# An antibody Fv against a periplasmic divalent cation tolerance protein

## The starting interface

The target is a periplasmic divalent cation tolerance protein from Synechococcales, possibly one domain of it, and the binder is a 224-residue antibody Fv.

Target sequence: MTGSIDQEQQLLTIHTTVANLDDARQLARRVVAGRLAACAQLQPIDSLYFWKGELVEEQEIRISFKTSRGQQPALMELIREAHPYELPEISTTPLQDVDPAYRRWLIEQVQPSGAPAPAQEPKKEPEQEPKSPWQSDPIAER

Starting design: VH: EVKLLESGPGLVAPSESLSITCTISGFQLSYSWISWIRQPPGKGLEWLGVIYPNGFTAFNSLFKSRLSITRDNSKSQVFLEMDSLQTDDTAMYYCAKDTMRVGMAYWGQGTSVTVSS VL: EIVMTQSPKFMSTSIGDRVNITCKATQNIDASVTWYQQKPGQSPQALIFLASRRVTGVPARFTGSGSGTDFTLTINNVKSEDLADYFCLQGYDVPLTFGSGTKLEIK

A model of the two together, with the target as the first chain:
């Protein structure tokens, strides 16, 4: 069963691939800073594919954004708008059986600010991203 | 065509509040970053803050205690509010669409705000 | 906060000359620099993004270089329409910060 709110909090990964680390880092930083994803994972990859009749082999960077379904439309549109490729990979995979603490943390990062309790979120420096359970680089520790 | 247009009060008395409206067209506000920037006469650009597609905001720390940025997606409008104005808050105020690749690629024409008694 | 130190503050040059404007960041910001041109009475317009990539429609005589902390905007073969203020912007981390600007005048 899912209501509209439950559907919006389903977790997923959105994937894309860019040519180099500078593009990947810029896209990833802006997406995470804009709270469209809780984290971005960057992986160097080798890609093989046909493009305009030629077999191409390239080194690329794969970006995986962890987010909620509520953020998916805005994030996918932003990736399309910002993407340097003529035909970028933009795809999603659902996350299943997510650890409850990780799920809470993830949703907290991307939840819209509509009427946030001014409640003291204990701790966090203003405007700074909350500290992750990984405590240094949220992605590098795993 | 992407357009942004600022509309503000022009003249504000010291210690009062400023409210500026940015009306956008040619793109979906709900998917966009909108930043506010100001430029005092004869001086450089100061970034004030941003509202993200999901409604989160971030502010320049020098202004954070006096700034609020909100929006109405149905009206395609973003609002800047600033409290406790002083004469050195006199500036041209701009809204800009912040894009992933280029940064602030599309700017409004600006609205002039003068703070004087 | 990341400070962008821009130089020179003022430059007077001749048509046909080559002009270099620099920005230095207080920390590594990868290639996250955008260069803006602001002609008198106008809003800023982006010229170069990601340190070295030209915005569509910007003449090839504008080039950008640098990575890390040191960035340069180069204007080759300066033309009369290049009279403007020029600003760098770091887009690496909030708060976003501009360089102080360079006023370019044509003799």
């Amino acid at each position: 069963m899912t209501g509209s709110i439950d559907q919006e909090q389903q977790l997923l990964t959105i994937h894309t691939t860019v040519a180099n680390l500078d593009d990947a880092r810029q896209l990833a930083r802006r997406v995470v800073a804009g709270r469209l994803a809780a984290c971005a994972q960057l992986q160097p990859i080798d890609s093989l594919y046909f493009w305009k009749g030629e077999l191409v082999e390239e080194q690329e960077i794969r970006i995986s954004f962890k987010t909620s379904r509520g953020q998916q439309p805005a994030l996918m549109e932003l990736i399309r708008e910002a993407h340097p490729y003529e035909l970028p990979e933009i795809s999603t995979t659902p996350l299943q059986d997510v650890d409850p603490a990780y799920r809470r943390w993830l949703i907290e990062q991307v939840q819209p600010s509509g009427a946030p309790a001014p409640a003291q979120e204990p701790k966090k420096e203003p405007e700074q991203e909350p500290k992750s359970p990984w405590q240094s680089d949220p992605i590098a520790e795993r | 065509e992407v357009k942004l247009l600022e509309s503000g009060p022009g003249l504000v008395a010291p210690s009062e509040s400023l409210s500026i409206t940015c009306t956008i067209s040619g793109f979906q506000l709900s998917y966009s970053w909108i930043s506010w920037i100001r430029q005092p006469p004869g001086k450089g650009l100061e970034w004030l803050g941003v509202i993200y597609p999901n409604g989160f905001t971030a502010f320049n720390s020098l202004f954070k205690s006096r700034l609020s940025i909100t929006r109405d997606n149905s009206k395609s409008q973003v609002f800047l509010e600033m409290d406790s104005l002083q004469t050195d808050d006199t500036a041209m105020y701009y809204c800009a669409k912040d894009t992933m690749r280029v940064g602030m690629a599309y700017w409004g024409q600006g609205t002039s705000v003068t703070v004087s008694s | 906060e990341i400070v962008m130190t821009q130089s020179p503050k003022f430059m007077s040059t001749s048509i046909g000359d080559r002009v270099n404007i620099t920005c230095k960041a207080t920390q590594n910001i990868d290639a996250s620099v955008t260069w803006y041109q602001q002609k008198p009475g106008q809003s800023p317009q982006a010229l170069i993004f990601l340190a070295s990539r030209r915005v569509t429609g910007v003449p090839a005589r504008f080039t950008g270089s640098g990575s890390g902390t040191d960035f340069t905007l180069t204007i080759n073969n300066v033309k009369s329409e290049d009279l403007a203020d020029y600003f760098c912007l770091q887009g690496y981390d909030v708060p976003l910060t501009f360089g102080s600007g360079t006023k370019l005048e044509i003799k």

Numbering is sequential along each chain. Binder residues are marked heavy or light, and all others belong to the target. Every structure and outcome described here comes from computation, not from experiment.

The Fv sits across two helical stretches of the target, around R30 and L78. In CDR-H3, heavy M100 lies among L27, R30, V31, L78 and A82, while heavy K97 and D98 form salt bridges with E81 and R30. Heavy W33 rests against R30, G34 and L78, and CDR-H2 covers A33 to L36. Light D30, R53 and D93 pair with R25, D23 and R29, respectively. Each variant is compared with the parent sequence, the best design at that point.

## The CDR3 loops near R30

For heavy T99L, predicted affinity is severely compromised. The parent's threonine hydrogen-bonds to R30 through its backbone, whereas the variant cannot be placed reliably on the target. Leucine could in principle make the same backbone bond, so the contacts do not explain the loss.

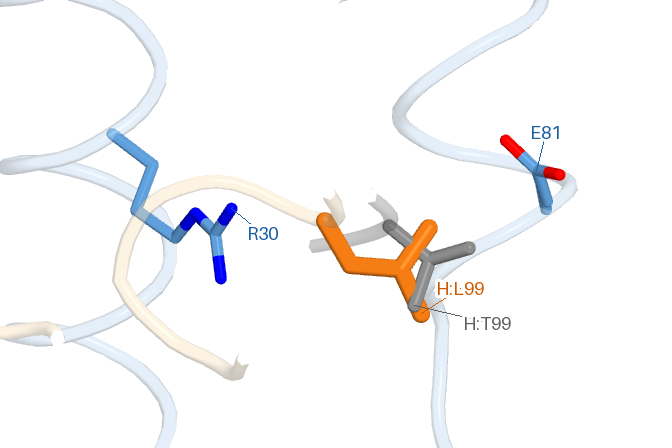
Heavy T99L is overlaid on the parent's pose near R30 and E81, with the old side chain gray, the new one orange and target residues blue. Each close-up shows one of several predicted models, with close polar atoms joined by dashes; the text counts only contacts that most of the models share.

Predicted affinity for the light G91I variant goes up sharply. Glycine makes no lasting contact from this CDR-L3 position, but isoleucine lies against Q26 and R30, probably filling space beside the nonpolar stems of their side chains. The pose also shifts: heavy P53 reaches A74, and heavy N54 gains contact with L36 and a hydrogen bond to the G34 backbone. The gain comes despite loss of the light D93–R29 salt bridge, the heavy T99–R30 bond and the heavy Y52–A33 contact. Light G91I joins the parent sequence.

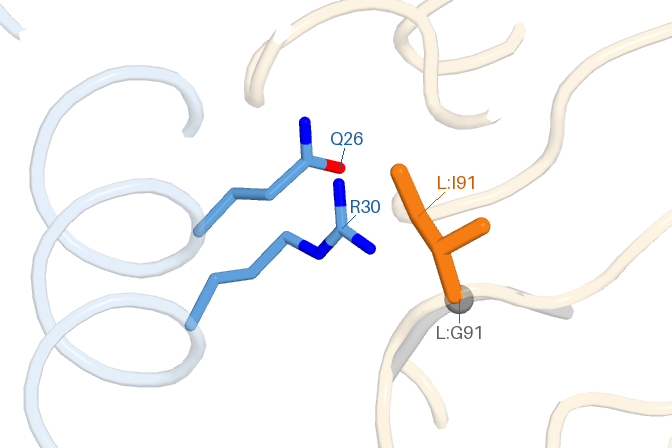
Light G91I is shown with target Q26 and R30.

## CDR-H1 and the center of the interface

Under heavy S30T, the modelled interface becomes neither stronger nor weaker. Serine only grazes A74, and threonine holds no consistent contact. The position appears too peripheral for an added methyl group to matter, and serine stays.

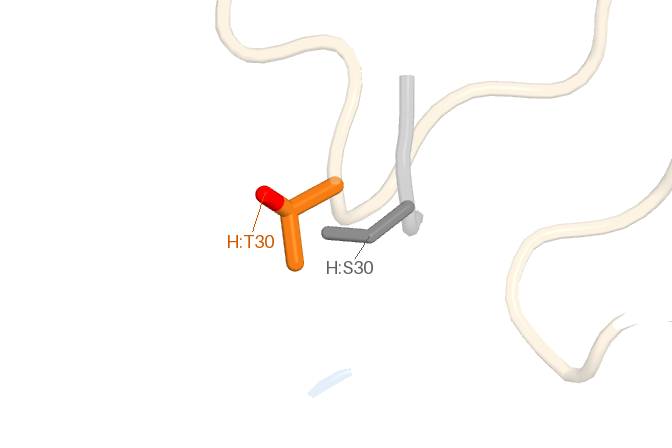
Heavy S30T is shown, with no target residue close enough to draw.

For heavy W33Y/M100L, predicted affinity is improved. Tryptophan at heavy 33 touches R30, L36 and L78. Tyrosine keeps the latter two, adds G34 and trades packing against R30 for a hydrogen bond to its backbone. Leucine at heavy 100 retains methionine's backbone bonds to Q26 and R30 and its contacts with L27, L78 and A82, while exchanging V31 for R30. Elsewhere, heavy Y52 regains A33 and light R53 loses a bond to N20.

A ring with a hydroxyl plausibly suits a site that offers both nonpolar surface and accessible backbone, and a branched side chain may fit the neighboring hydrophobic patch more snugly. This variant cannot divide the credit, and both substitutions are carried forward.

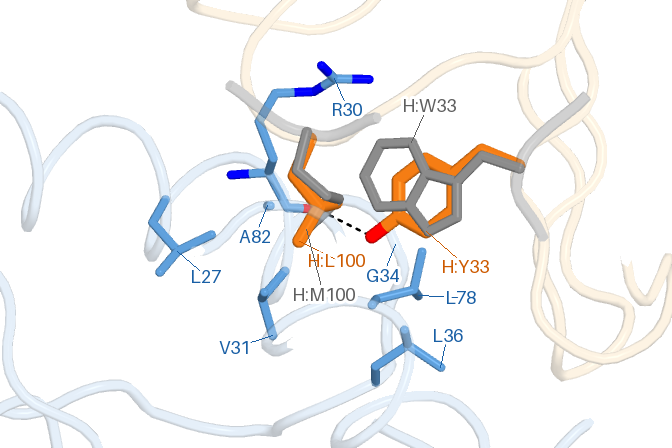
Heavy W33Y/M100L is shown with target L27, R30, V31, G34, L36, L78 and A82.

Predicted affinity for the heavy G103R/light S32R variant falls steeply. The original small residues just brush R30 and Q26, respectively, and the variant has no dependable docked position. Two long cations near R25, R29 and R30 could cause both crowding and repulsion, although neither substitution is tested alone. The pair is discarded.

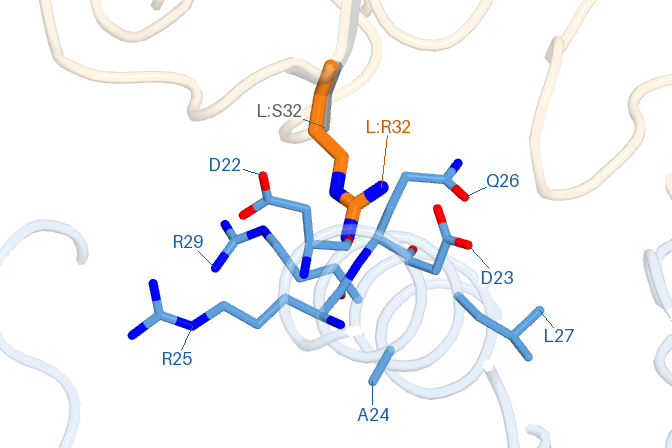
Light S32R is overlaid on the parent's pose beside target residues including D22, R25, Q26 and R29.

## CDR-H2, CDR-L3 and the edge near E81

Under heavy F56R, the computed interface stays about as strong. Phenylalanine lies against R35, V110, Q111 and P112. Arginine keeps R35, touches S113 and hydrogen-bonds to the Q111 backbone, but puts a positive charge close to that of R35. Heavy Y52 loses A33, and heavy N54 loses L36 and its bond to the R35 backbone. Gains and losses appear to cancel, and phenylalanine remains.

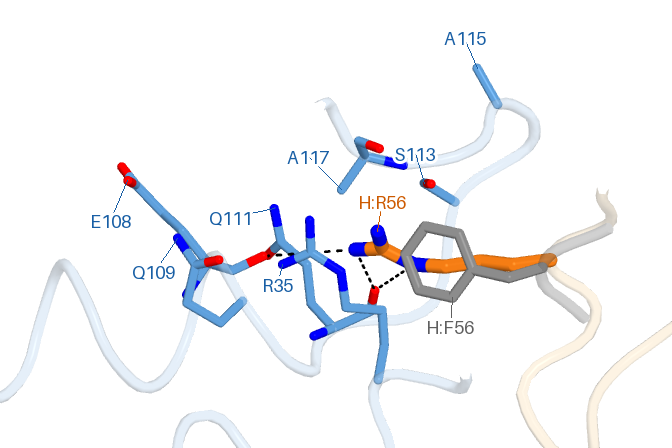
Heavy F56R is shown with target residues including R35, Q109, Q111 and S113.

For light I91K, predicted affinity is compromised. Lysine gives up isoleucine's packing against R30 and forms a hydrogen bond to Q26 instead. Heavy Y33 gains contact with R30 and heavy T99 with E81, but heavy L100 loses L27. Since isoleucine outperforms both glycine and lysine, the site seems to favor uncharged bulk beside R30. Isoleucine is retained.

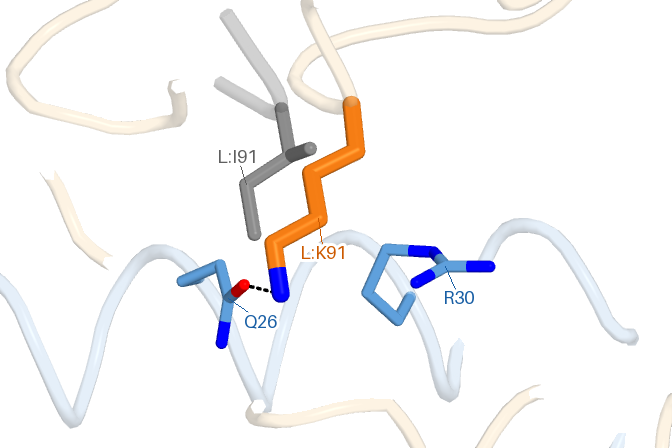
Light I91K is shown with target Q26 and R30.

Predicted affinity for the heavy S30K/K97A variant goes down markedly. In the parent, heavy S30 skims A74 and heavy K97 forms a salt bridge with E81. The variant yields no trustworthy pose. Removing the charge partner of E81 is a plausible cause, but the new lysine may also contribute, and neither substitution is kept.

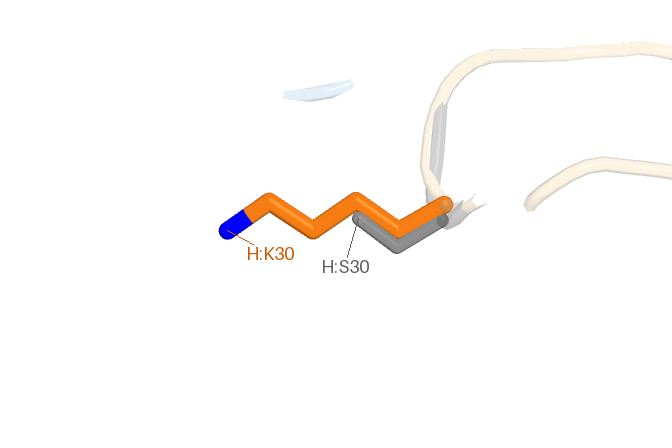
Heavy S30K is overlaid on the parent's pose, with no target residue close enough to draw.

## The CDR-H3 tip and the light-chain flank

Under heavy L100F, the modelled interface becomes weaker. Phenylalanine preserves the backbone bonds and all of leucine's neighbors, and adds V31. The light D93–R29 salt bridge returns, while heavy P53 loses A74. These contacts give no clear reason for the decline, though a flat, rigid ring may fit the patch less well. Leucine stays.

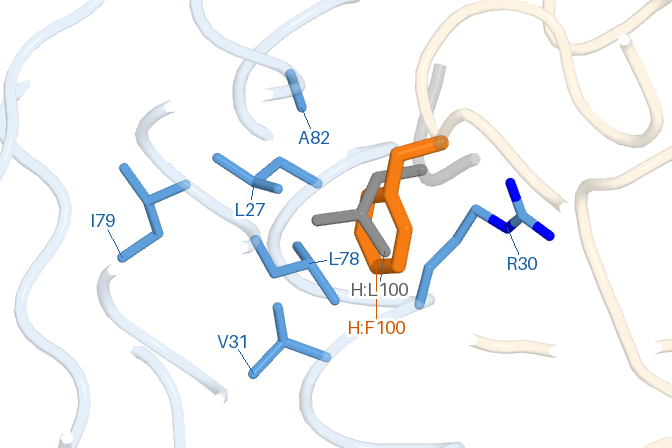
Heavy L100F is shown with target L27, R30, V31, L78, I79 and A82.

For light S32Q/Y92E, predicted affinity is heavily compromised. Glutamine turns serine's marginal contact with Q26 into packing and a hydrogen bond. Glutamate keeps tyrosine's backbone bond and contact with R29 and adds salt bridges to R25 and R29. Heavy R101 also reaches Q26, but light I91 loses R30. That loss may matter, and exposed polar pairs often repay little of the cost of displacing water, but the contacts alone do not account for so large a decline. The parent is unchanged.

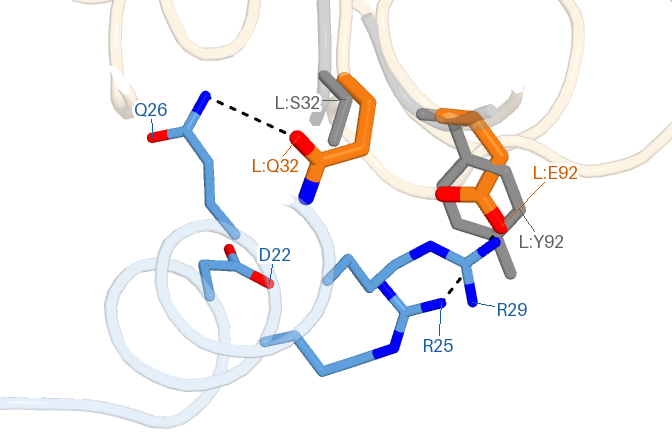
Light S32Q/Y92E is shown with target D22, R25, Q26 and R29.

Predicted affinity for the heavy T99S variant stays about the same. The backbone bond to R30, present again in the current parent, persists with serine, and only the heavy N54–L36 contact is lost. Threonine's methyl group thus seems dispensable, but removing it brings no advantage, so threonine remains.

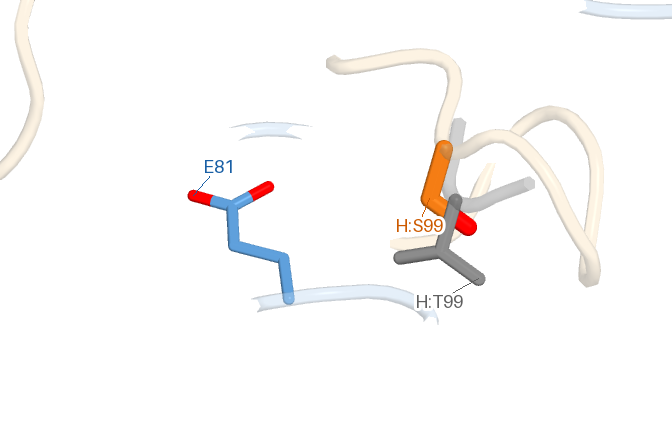
Heavy T99S is shown with target E81.

Under heavy R101N, the modelled interface becomes stronger. Asparagine keeps arginine's contact with A82 and the hydrogen bond to its backbone, giving up only P84. Heavy Y33 gains packing against R30 and heavy T99 against E81, although light D30 now lies near the like-charged D22. A short, neutral amide may satisfy the backbone at this helix end while sparing the cost of confining a long, charged side chain. Heavy R101N enters the parent sequence.

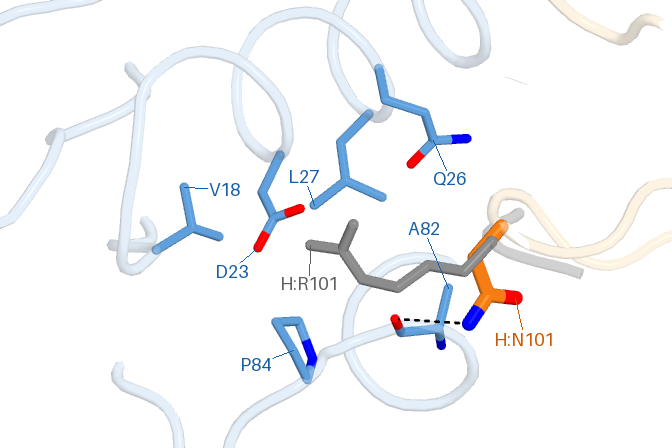
Heavy R101N is shown with target residues including Q26, L27, A82 and P84.

## The aromatic rim and the hydrophobic patch

For heavy Y52K/light Y92I, predicted affinity is greatly compromised. In the parent, heavy Y52 covers A33 and G34, while light Y92 hydrogen-bonds to R25, lies along R29 and bonds to it through its backbone. No reliable complex emerges for the variant. Losing flat aromatic surface on both flanks could explain this, as could a new lysine near R35, and the effects cannot be separated. Both tyrosines stay.

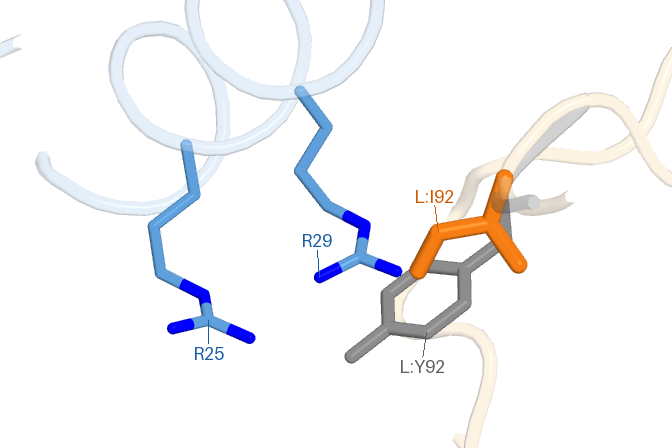
Light Y92I is overlaid on the parent's pose beside target R25 and R29.

Predicted affinity for the heavy L100M variant goes down. Methionine makes the same contacts as leucine, yet heavy Y33 and light I91 both lose their packing against R30. Leucine now outperforms both a flexible chain and an aromatic ring, suggesting that its compact, branched shape fits the patch and helps its neighbors settle. This reversion also supports a role for leucine in the earlier heavy W33Y/M100L gain. Leucine is retained.

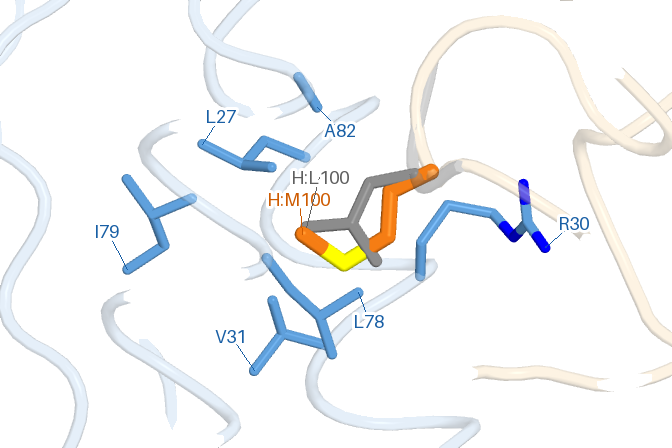
Heavy L100M is shown with target L27, R30, V31, L78, I79 and A82.

Under heavy T99F/light Y92W, the computed interface becomes weaker. Phenylalanine keeps threonine's backbone bond to R30 and its contact with E81. Tryptophan keeps tyrosine's interactions with R29 but loses the hydrogen bond to R25, and light I91 again loses R30. Either substitution could be responsible, and neither is adopted. Because phenylalanine still permits a defined pose, size alone is unlikely to explain the heavy T99L result, which arose in a different parent.

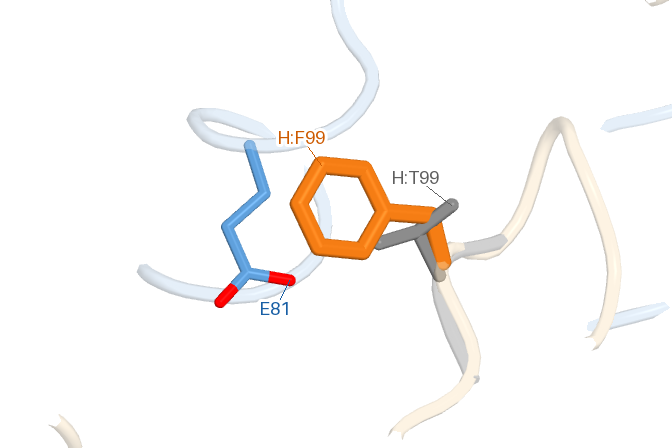
Heavy T99F is shown with target E81.

## The resulting complex

The best design combines heavy W33Y/M100L/R101N with light G91I. Its predicted affinity is far better than that of the starting design, and its interface is modelled with confidence.

Final design: VH: EVKLLESGPGLVAPSESLSITCTISGFQLSYSYISWIRQPPGKGLEWLGVIYPNGFTAFNSLFKSRLSITRDNSKSQVFLEMDSLQTDDTAMYYCAKDTLNVGMAYWGQGTSVTVSS VL: EIVMTQSPKFMSTSIGDRVNITCKATQNIDASVTWYQQKPGQSPQALIFLASRRVTGVPARFTGSGSGTDFTLTINNVKSEDLADYFCLQIYDVPLTFGSGTKLEIK

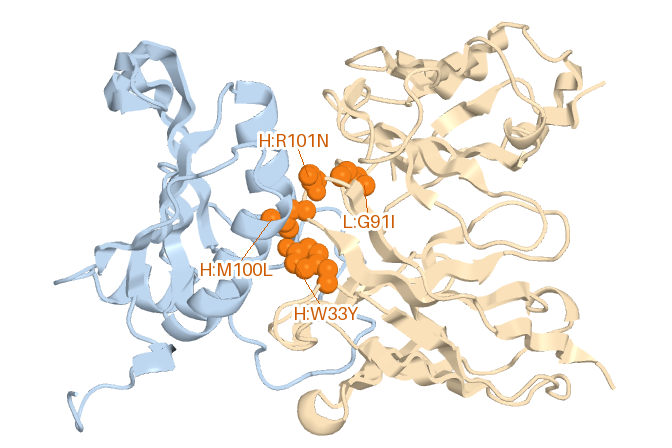
The whole final complex is shown with the target pale blue, the binder pale orange and the side chains that differ from the start as orange spheres.

## What the target favors

The predictions favor close, largely nonpolar packing around R30 and the patch formed by L27, V31, L78 and A82. Isoleucine at light 91 gives the largest gain, and leucine at heavy 100 is preferred to methionine or phenylalanine. Contact between light I91 and R30 disappears in several weaker variants and appears worth preserving.

Around this center, the models favor neutral side chains that hydrogen-bond to the target backbone: asparagine at heavy 101 and, tested only alongside leucine, tyrosine at heavy 33. The best design also keeps tyrosines at heavy 52 and light 92, and the salt bridges from heavy K97 to E81 and heavy D98 to R30, though their individual contributions are not isolated. Heavy 30 accepts serine or threonine, as does heavy 99, and heavy 56 accepts phenylalanine or arginine.

The predictions disfavor leucine at heavy 99, lysine at light 91, and paired arginines at heavy 103 and light 32. Every variant that replaces light Y92 also fares worse, always with a second substitution present. Added salt bridges and hydrogen bonds do not reliably raise predicted affinity, particularly when packing against R30 is lost.